The target was the molybdopterin synthase sulfur carrier subunit from Pseudomonadota.

Target sequence: MITVLFFAQLRETLGCEQLELEASNILTVAQLQSQLQTRGENWQKALGDERVLVAVNQSMAKPDTPVGDGDEVALFPPVTGG

Starting nanobody, numbered sequentially along the chain: EVQLVESGGGLVKPGGSLRLSCAASGFTFSRYFAFWFRQAPGKEREFVSAIADSGMTFYADSVKGRFTISRDNAKNSLYLQMNSLRAEDTAVYYCVTQDASGPELVNYWGQGTLVTVSS

Backbone model:
Amino acid sequence: MITVLFFAQLRETLGCEQLELEASNILTVAQLQSQLQTRGENWQKALGDERVLVAVNQSMAKPDTPVGDGDEVALFPPVTGG
Amino acid sequence: EVQLVESGGGLVKPGGSLRLSCAASGFTFSRYFAFWFRQAPGKEREFVSAIADSGMTFYADSVKGRFTISRDNAKNSLYLQMNSLRAEDTAVYYCVTQDASGPELVNYWGQGTLVTVSS
């Protein structure tokens, strides 16, 4: 299982702090993020922004970063402005 | 009004250490996601580290194991302990906080503190 954590405004918008995904058909961060978007329109809207930050096992990740069984994936809103 | 003030930057030789501080006023770090970003000359701003309201920490792969983010709620301050510094760590380091308590996400940035790693 892959543990997925949602932080900050994502947690509030999705009404979800944590969930588990089966690892069998997920190879990368991009695939995981796409699968989450199939859960509904609010998921697609919140997670479809390419600027959403993703970490795997507390290390910041890229779309092609591998994800596997036992991994912990954290998502949080983009950091913009200044 | 929210203000973030970084300090602790300076010139250090490779392999050395620095501790950056960020003092906050106008909000409380313990309730917000907080970040360190950096910008090297001629490059885009780069994520360095984050600490969530839960206390969970995150690091760029390039700094993991060398840098440690922490906060002190009593002093309303954010810290970055930087060890084993390398020339590629040379940048202006920014303290950032993210307020998601309202209907819109708001990011606050400090002025930056310069870290130069050179022989």
């Amino acid at each position: 299982m892959i543990t997925v954590l949602f932080f900050a405004q994502l947690r509030e918008t999705l009404g979800c702090e944590q969930l588990e995904l089966e690892a069998s058909n997920i190879l990368t961060v991009a695939q995981l993020q796409s699968q989450l978007q199939t859960r509904g329109e609010n998921w697609q809207k919140a997670l479809g922004d390419e600027r959403v930050l993703v970490a795997v096992n507390q290390s910041m990740a890229k779309p092609d970063t591998p994800v596997g069984d036992g991994d912990e994936v954290a998502l949080f809103p983009p950091v913009t402005g200044g | 009004e929210v203000q973030l003030v970084e300090s602790g930057g300076g010139l250090v030789k490779p392999g050395g250490s620095l501790r950056l501080s960020c003092a906050a006023s106008g909000f409380t770090f313990s309730r917000y996601f907080a970040f360190w970003f950096r910008q090297a000359p001629g490059k885009e701003r780069e994520f360095v580290s984050a600490i969530a309201d839960s206390g969970m920490t995150f690091y760029a792969d390039s700094v993991k194991g060398r840098f440690t983010i922490s906060r002190d709620n009593a002093k309303n301050s954010l810290y970055l302990q930087m060890n084993s510094l390398r020339a590629e760590d040379t940048a202006v380091y920014y303290c950032v906080t993210q307020d998601a308590s309202g209907p819109e996400l708001v990011n606050y940035w400090g002025q930056g503190t310069l870290v130069t790693v050179s022989s």

All structures and effects on binding described here were computed, and are plausible estimates rather than measurements.

The first mutant, Y59H, was predicted to bind about as tightly as the starting design, which remained the reference. Both residues at this CDR2 position formed main-chain hydrogen bonds with the backbone of target Q58 and M60, which probably explains the tolerance. Binder K64 lost its contacts with target N57 and S59 at no apparent cost.

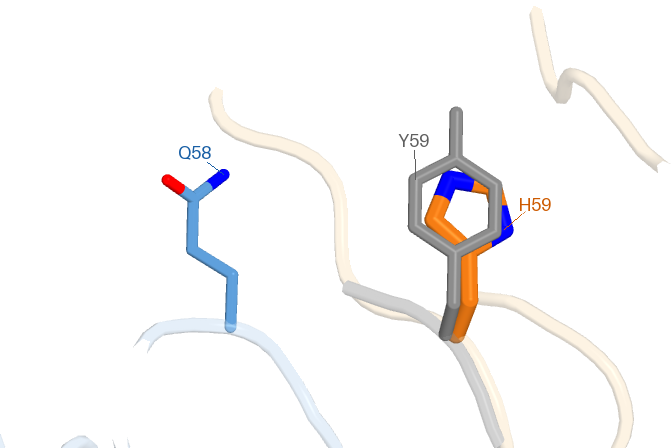
Y59H beside target Q58, with the old side chain in gray, the new one in orange and the target in blue. Here and below, any dashes link polar atoms that lie close in one sampled model; the description keeps to bonds found in a majority of the models.

F33D, in CDR1, was predicted to strengthen binding greatly and became the reference. The phenylalanine had rested against target F7 and F76, whereas aspartate reached only F76. Meanwhile, binder Q98 gained packing against target A8 and P77, and binder A100 lost its packing against A8 and Q9. Removing the bulky ring may have let CDR3 settle more favorably.

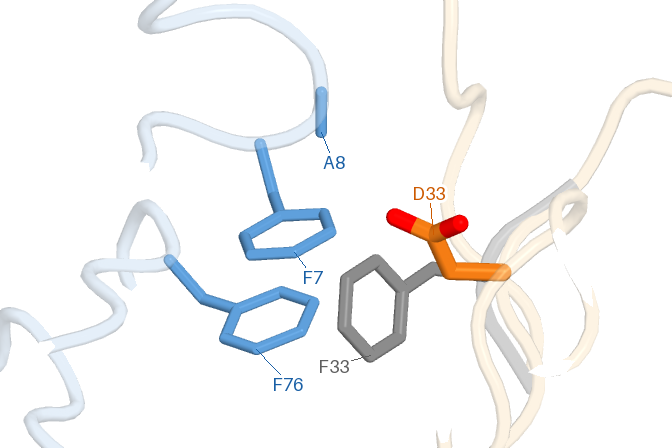
F33D with target F7, A8 and F76.

N107D was expected to be a much weaker binder. In CDR3, aspartate kept the asparagine's contacts with target V79 and T80 and added a hydrogen bond to the G81 backbone, but binder W109 lost its bond to T80. That loss, or a negative charge near the target's C-terminus, may have outweighed the gain.

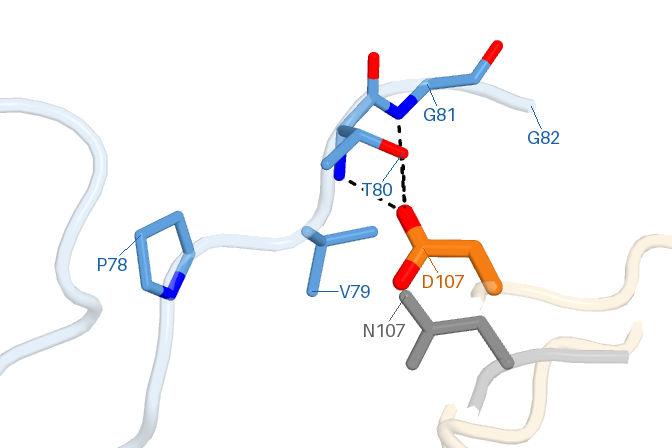
N107D with target residues P78 to G82.

F35G was also predicted to be very harmful. This CDR1 phenylalanine had lain against target F76 and V79, and without it the nanobody could not be placed reliably on the target. Glycine presumably left a hole in the hydrophobic center of the interface.

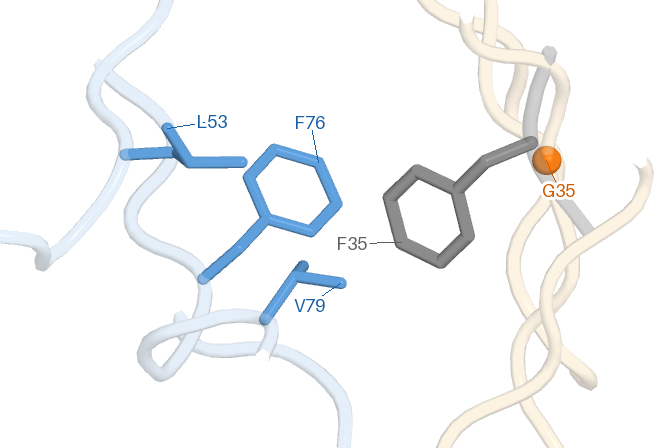
F35G with target L53, F76 and V79.

The CDR2 mutant T57H was predicted to bind far more weakly. The threonine backbone had formed a hydrogen bond to target Q58, which histidine only grazed, and neighboring binder M56 lost its packing on Q58 too. The larger side chain appeared to disturb the fit of this segment.

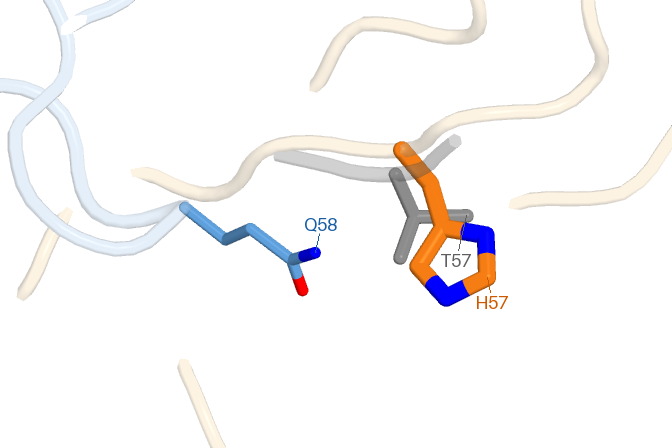
T57H beside target Q58.

S101Y+P103E was expected to be a stronger binder, and both CDR3 substitutions joined F33D in the reference. Binder position 101 stayed at the fringe, close to target E12, while position 103 exchanged a backbone hydrogen bond to target Q9 for a glancing contact. Binder Q98 gained a hydrogen bond to the backbone of target P77 as binder L105 lost its packing there. These changes did not clearly explain the gain, and neither substitution could be credited alone.

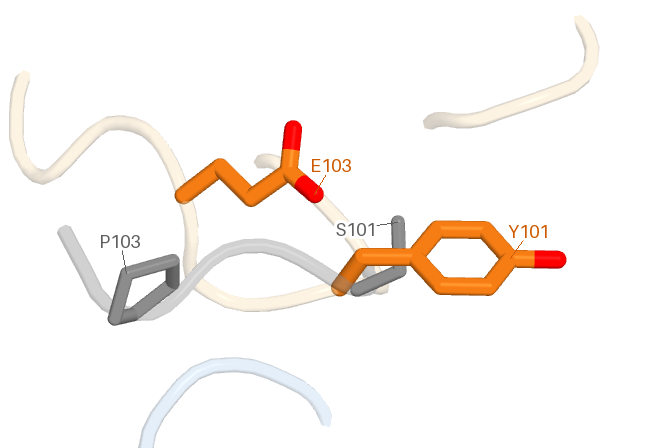
S101Y+P103E, with the old binder laid onto the new pose and no target residue near enough to draw.

T57S+A100F was predicted to weaken binding sharply against this new reference. Serine preserved the backbone hydrogen bond to target Q58. At binder position 100, a backbone bond to target R11 gave way to packing on A8 and Q9, while binder Q98 lost its contacts with target A8 and P77. The added ring may have displaced part of CDR3, although a cost from serine could not be excluded.

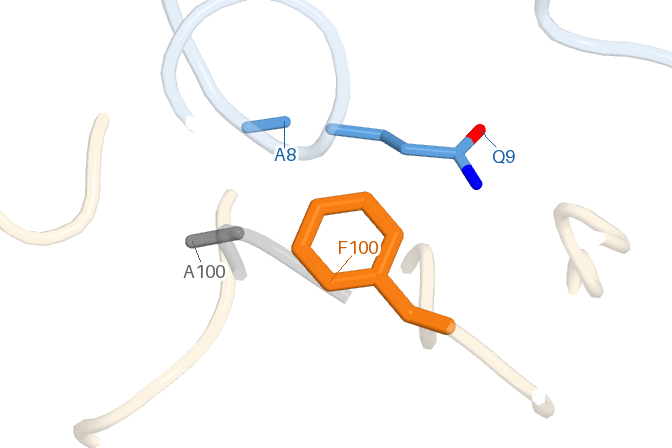
A100F with target A8 and Q9, the old binder laid onto the new pose.

Much weaker binding was likewise predicted for M56I+N107T. In CDR2, methionine had spanned target L5 and Q58, whereas the shorter, branched isoleucine lay against F7. Threonine only brushed target V79 and T80, giving up the asparagine's packing and hydrogen bond. Either loss could have contributed.

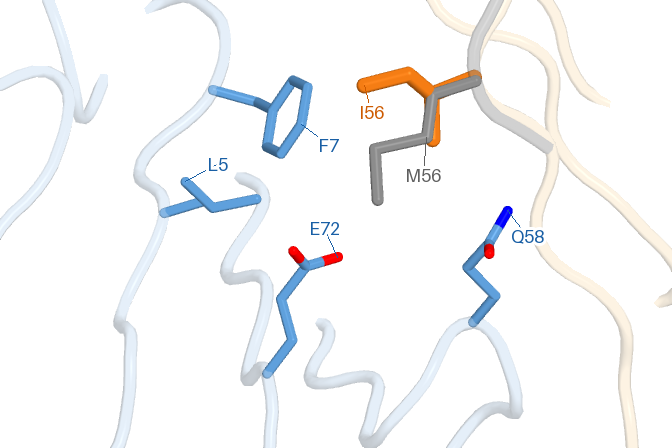
M56I with target L5, F7, Q58 and E72.

A100S+N107E was predicted to bind more weakly. Serine retained the backbone bond to target R11, and glutamate extended its hydrogen bonding along the target backbone from T80 to G82, but binder R45 lost its bond to G81. As with N107D, an acidic residue made extra bonds to the target's tail in a mutant that fared worse.

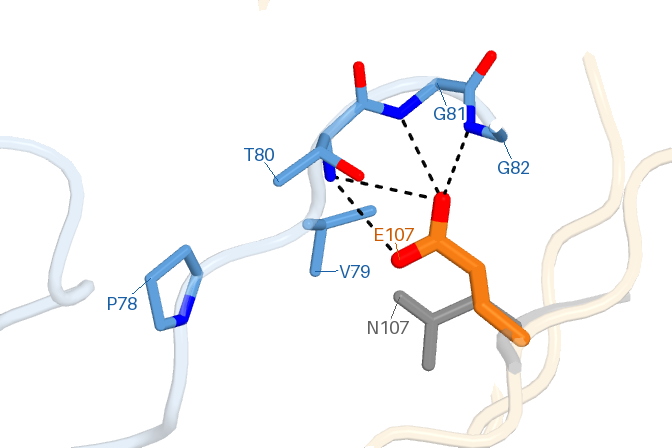
N107E with target residues P78 to G82.

V96W+N107L was predicted to be severely harmful and yielded no trustworthy model of the complex. Binder V96, in CDR3, had only skimmed target V79, and there may have been no room for tryptophan. Leucine, for its part, lacked the amide with which binder N107 could bond to the backbone of target T80.

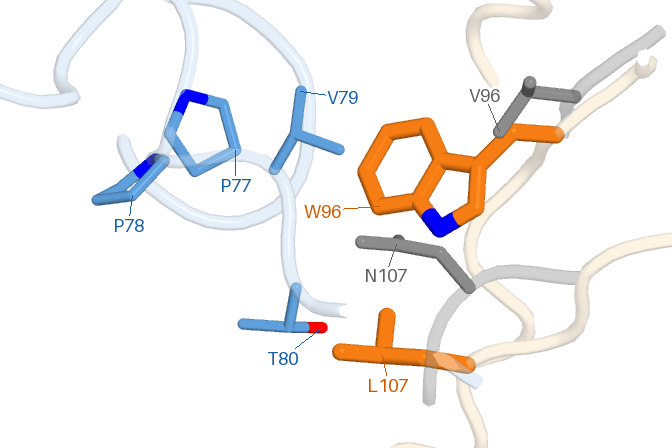
V96W+N107L with target P77, P78, V79 and T80.

Y59T+N107A was expected to be a far weaker binder. Threonine maintained the main-chain pairing with target Q58 and M60, as histidine had. Alanine made a backbone hydrogen bond with target T80 but no longer packed against V79, suggesting that a methyl group was too small here, though the two effects were not separated.

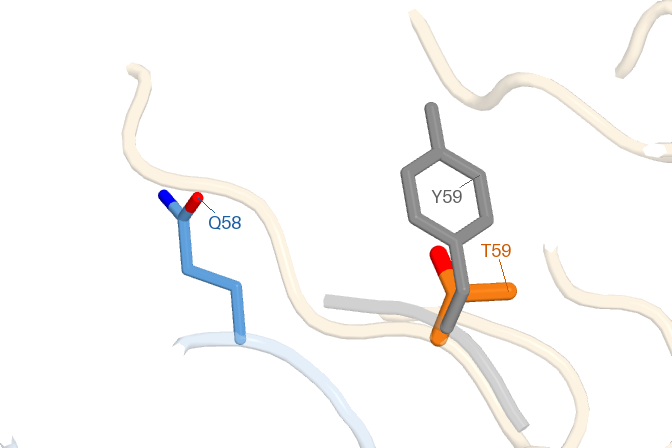
Y59T beside target Q58.

The combination A100S+N107D was predicted to weaken binding substantially. Serine lost the backbone bond to target R11 this time, while aspartate again bonded to target T80 and G81. Since N107D alone had been very unfavorable in an earlier reference, it plausibly accounted for much of the decline.

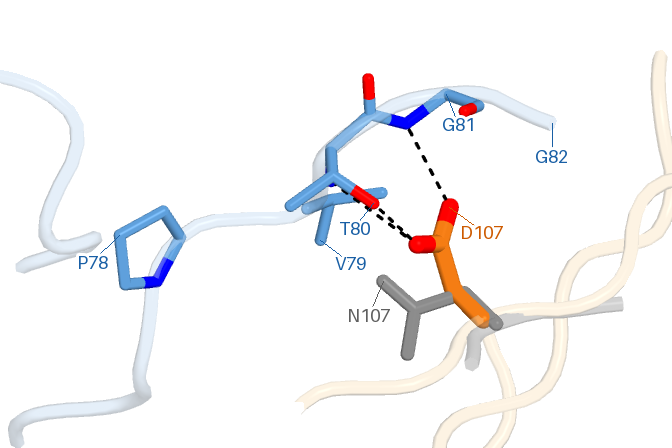
N107D alongside target P78, V79, T80, G81 and G82.

F58M+G102Q was predicted to bind much more weakly. The CDR2 phenylalanine had covered target F7, A55, Q58, A74 and F76. Methionine kept A55 and F76 and reached M60, but let go of the rest, and binder T57 lost its bond to target Q58. Binder position 102 remained peripheral, making the missing broad, flat ring the likelier cause.

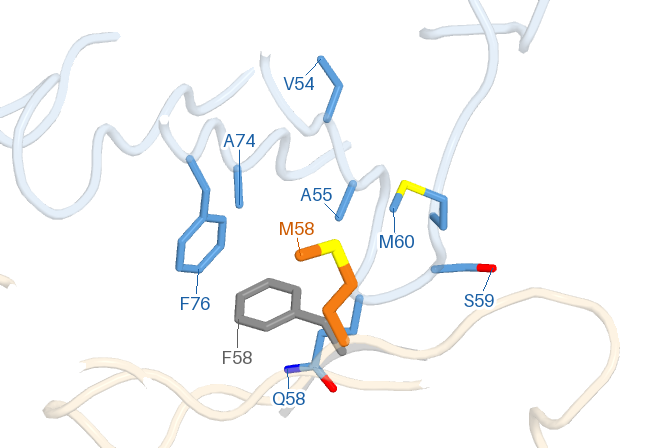
F58M with surrounding target residues, including F7, A55, Q58, M60, A74 and F76.

Y59T+G102A was predicted to be harmful, although direct contacts hardly changed. Binder T59 still paired with the backbone of target Q58 and M60, and binder A102, like glycine, lay at the edge of target A8, Q9 and E12. Contacts shifted elsewhere, including the loss of the bond from binder Q98 to target P77, but offered no clear explanation.

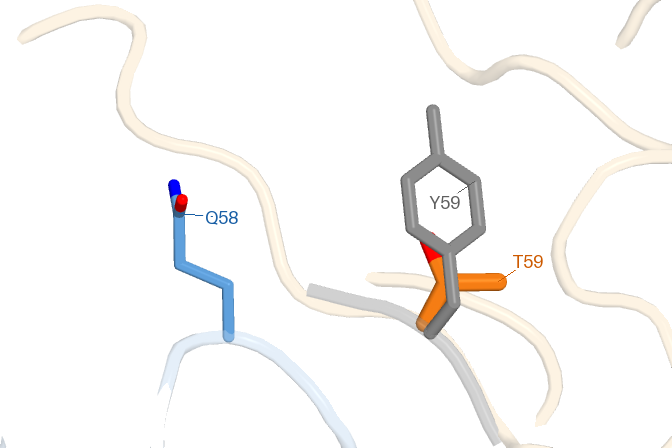
Y59T with target Q58.

R31D was predicted to be harmless but no improvement, and it was not carried forward. Neither residue at this CDR1 position made lasting contact with the target, which probably allowed the charge reversal. Binder Q98 lost its packing on target A8 and its bond to P77 here as well, so those losses need not have signaled damage in other mutants.

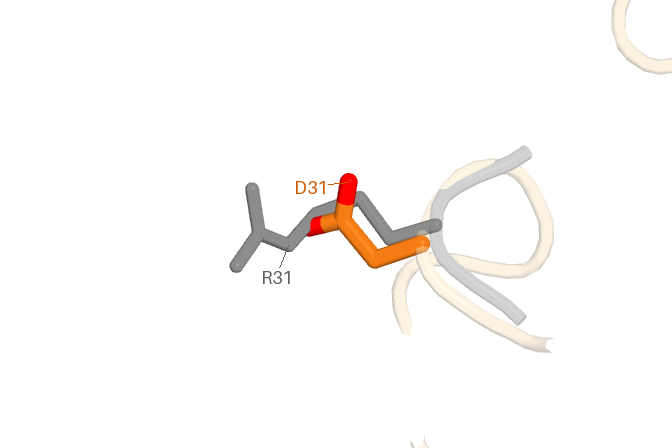
R31D, with no target residue near enough to draw.

D33Y+F58Y was expected to be a much weaker binder. Binder Y33 packed against target F7, A8 and F76 and bonded to the A8 backbone, but binder Y58 lacked the phenylalanine's contact with F7. Binder F35, A52 and M56 also lost their packing on target F76, F7 and L5, respectively. A ring at position 33 seemed to gain contacts at its neighbors' expense, though the new hydroxyl at 58 may also have mattered.

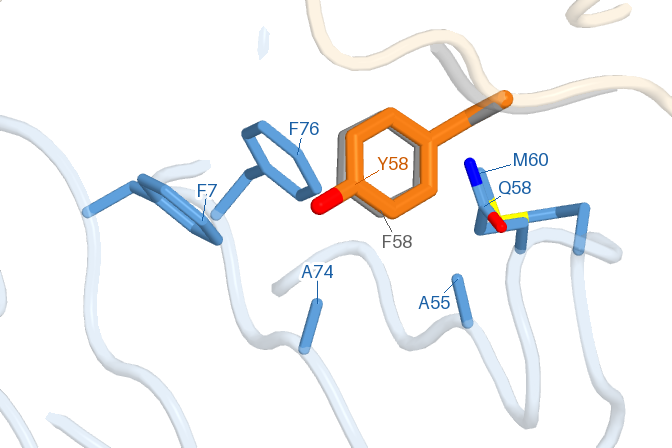
F58Y with target F7, A55, Q58, M60, A74 and F76.

D33W+Y101H was similarly predicted to weaken binding greatly. Tryptophan lay against target F7 and F76, and again binder A52 and M56 lost their hold on target F7 and L5. Histidine made only marginal contact with target R11 and E12. The pattern was consistent with crowding at binder position 33.

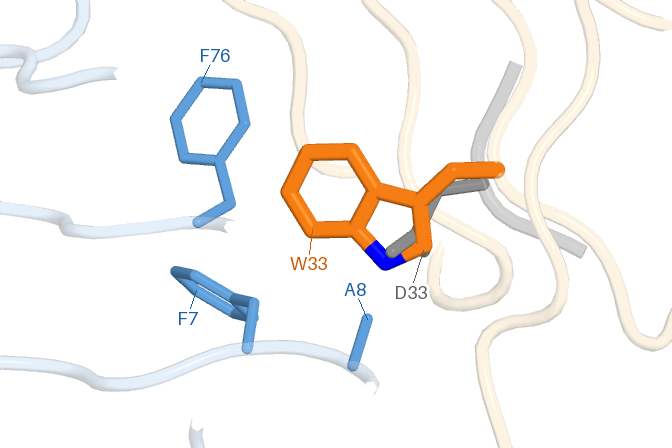
D33W with target F7, A8 and F76.

D33F+Y101S, which restored two starting residues, was predicted to bind far more weakly. Phenylalanine regained target F7, serine had no stable partner, and binder Q98 lost its packing on target A8 and P77, largely mirroring the effect of F33D. A salt bridge between binder D53 and target R11 returned, as in several other unfavorable mutants, without compensating.

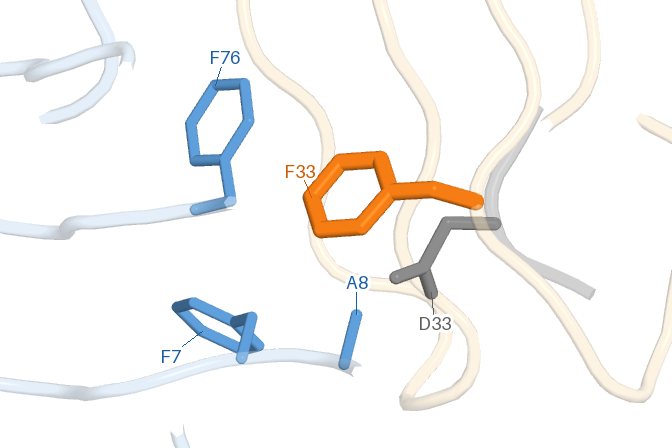
D33F with target F7, A8 and F76.

A52P+D99S was predicted to bind more tightly and became the reference. In CDR2, alanine had touched target F7, whereas proline packed against both F7 and F76, as binder D33 withdrew from F76. Serine stayed at the margin near target A8, but further along CDR3 the backbones of binder G102 and E103 gained hydrogen bonds to target E12 and Q9, respectively. Better hydrophobic filling and a closer fit to the target helix may both have contributed.

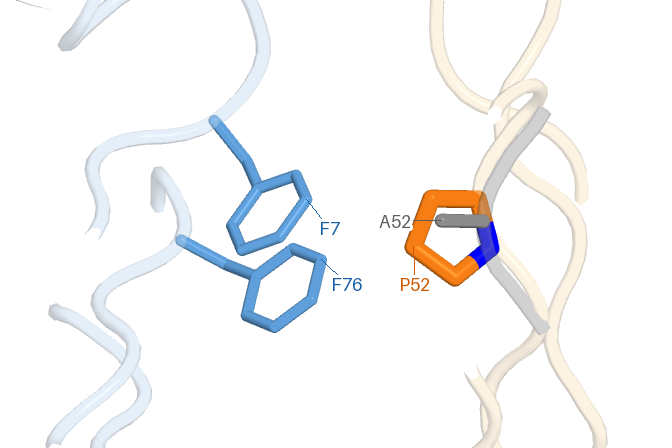
A52P with target F7 and F76.

This last mutant was the best design overall. It carried F33D+A52P+D99S+S101Y+P103E and was predicted to bind far more tightly than the starting nanobody, with a confidently modelled interface.

Final sequence: EVQLVESGGGLVKPGGSLRLSCAASGFTFSRYDAFWFRQAPGKEREFVSAIPDSGMTFYADSVKGRFTISRDNAKNSLYLQMNSLRAEDTAVYYCVTQSAYGEELVNYWGQGTLVTVSS

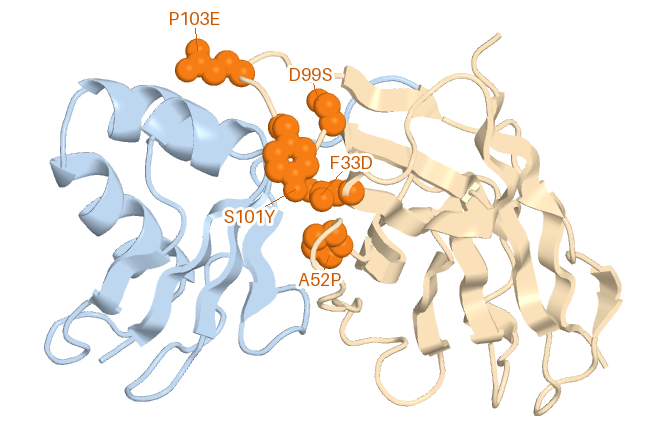
The final complex, with the target in pale blue, the binder in pale orange and side chains that differ from the start as orange spheres.

Taken together, the predictions favored a binder that covered the target's hydrophobic surface around F7, F76 and V79 with phenylalanines at positions 35 and 58. Beside these, they favored the small, polar D33 over any aromatic residue tried, and the compact P52 in company with S99. The CDR2 backbone at positions 57 and 59 held target Q58 and M60, with binder M56 and T57 best retained and either tyrosine or histidine accepted at 59. The target's C-terminal tail was held by binder F37, R45, W109 and the neutral amide of N107, while the CDR3 backbone at positions 100, 102 and 103 bonded to the target helix.

The predictions argued against bulk at binder position 33, removal of the ring at 35 or 58, and histidine at 57. Every mutant that replaced N107 fared worse, although only aspartate was tested alone, and large aromatics at 96 and 100 were suspect on the evidence of paired substitutions. Extra contacts at one position were a poor guide to predicted binding when they came at the cost of contacts nearby.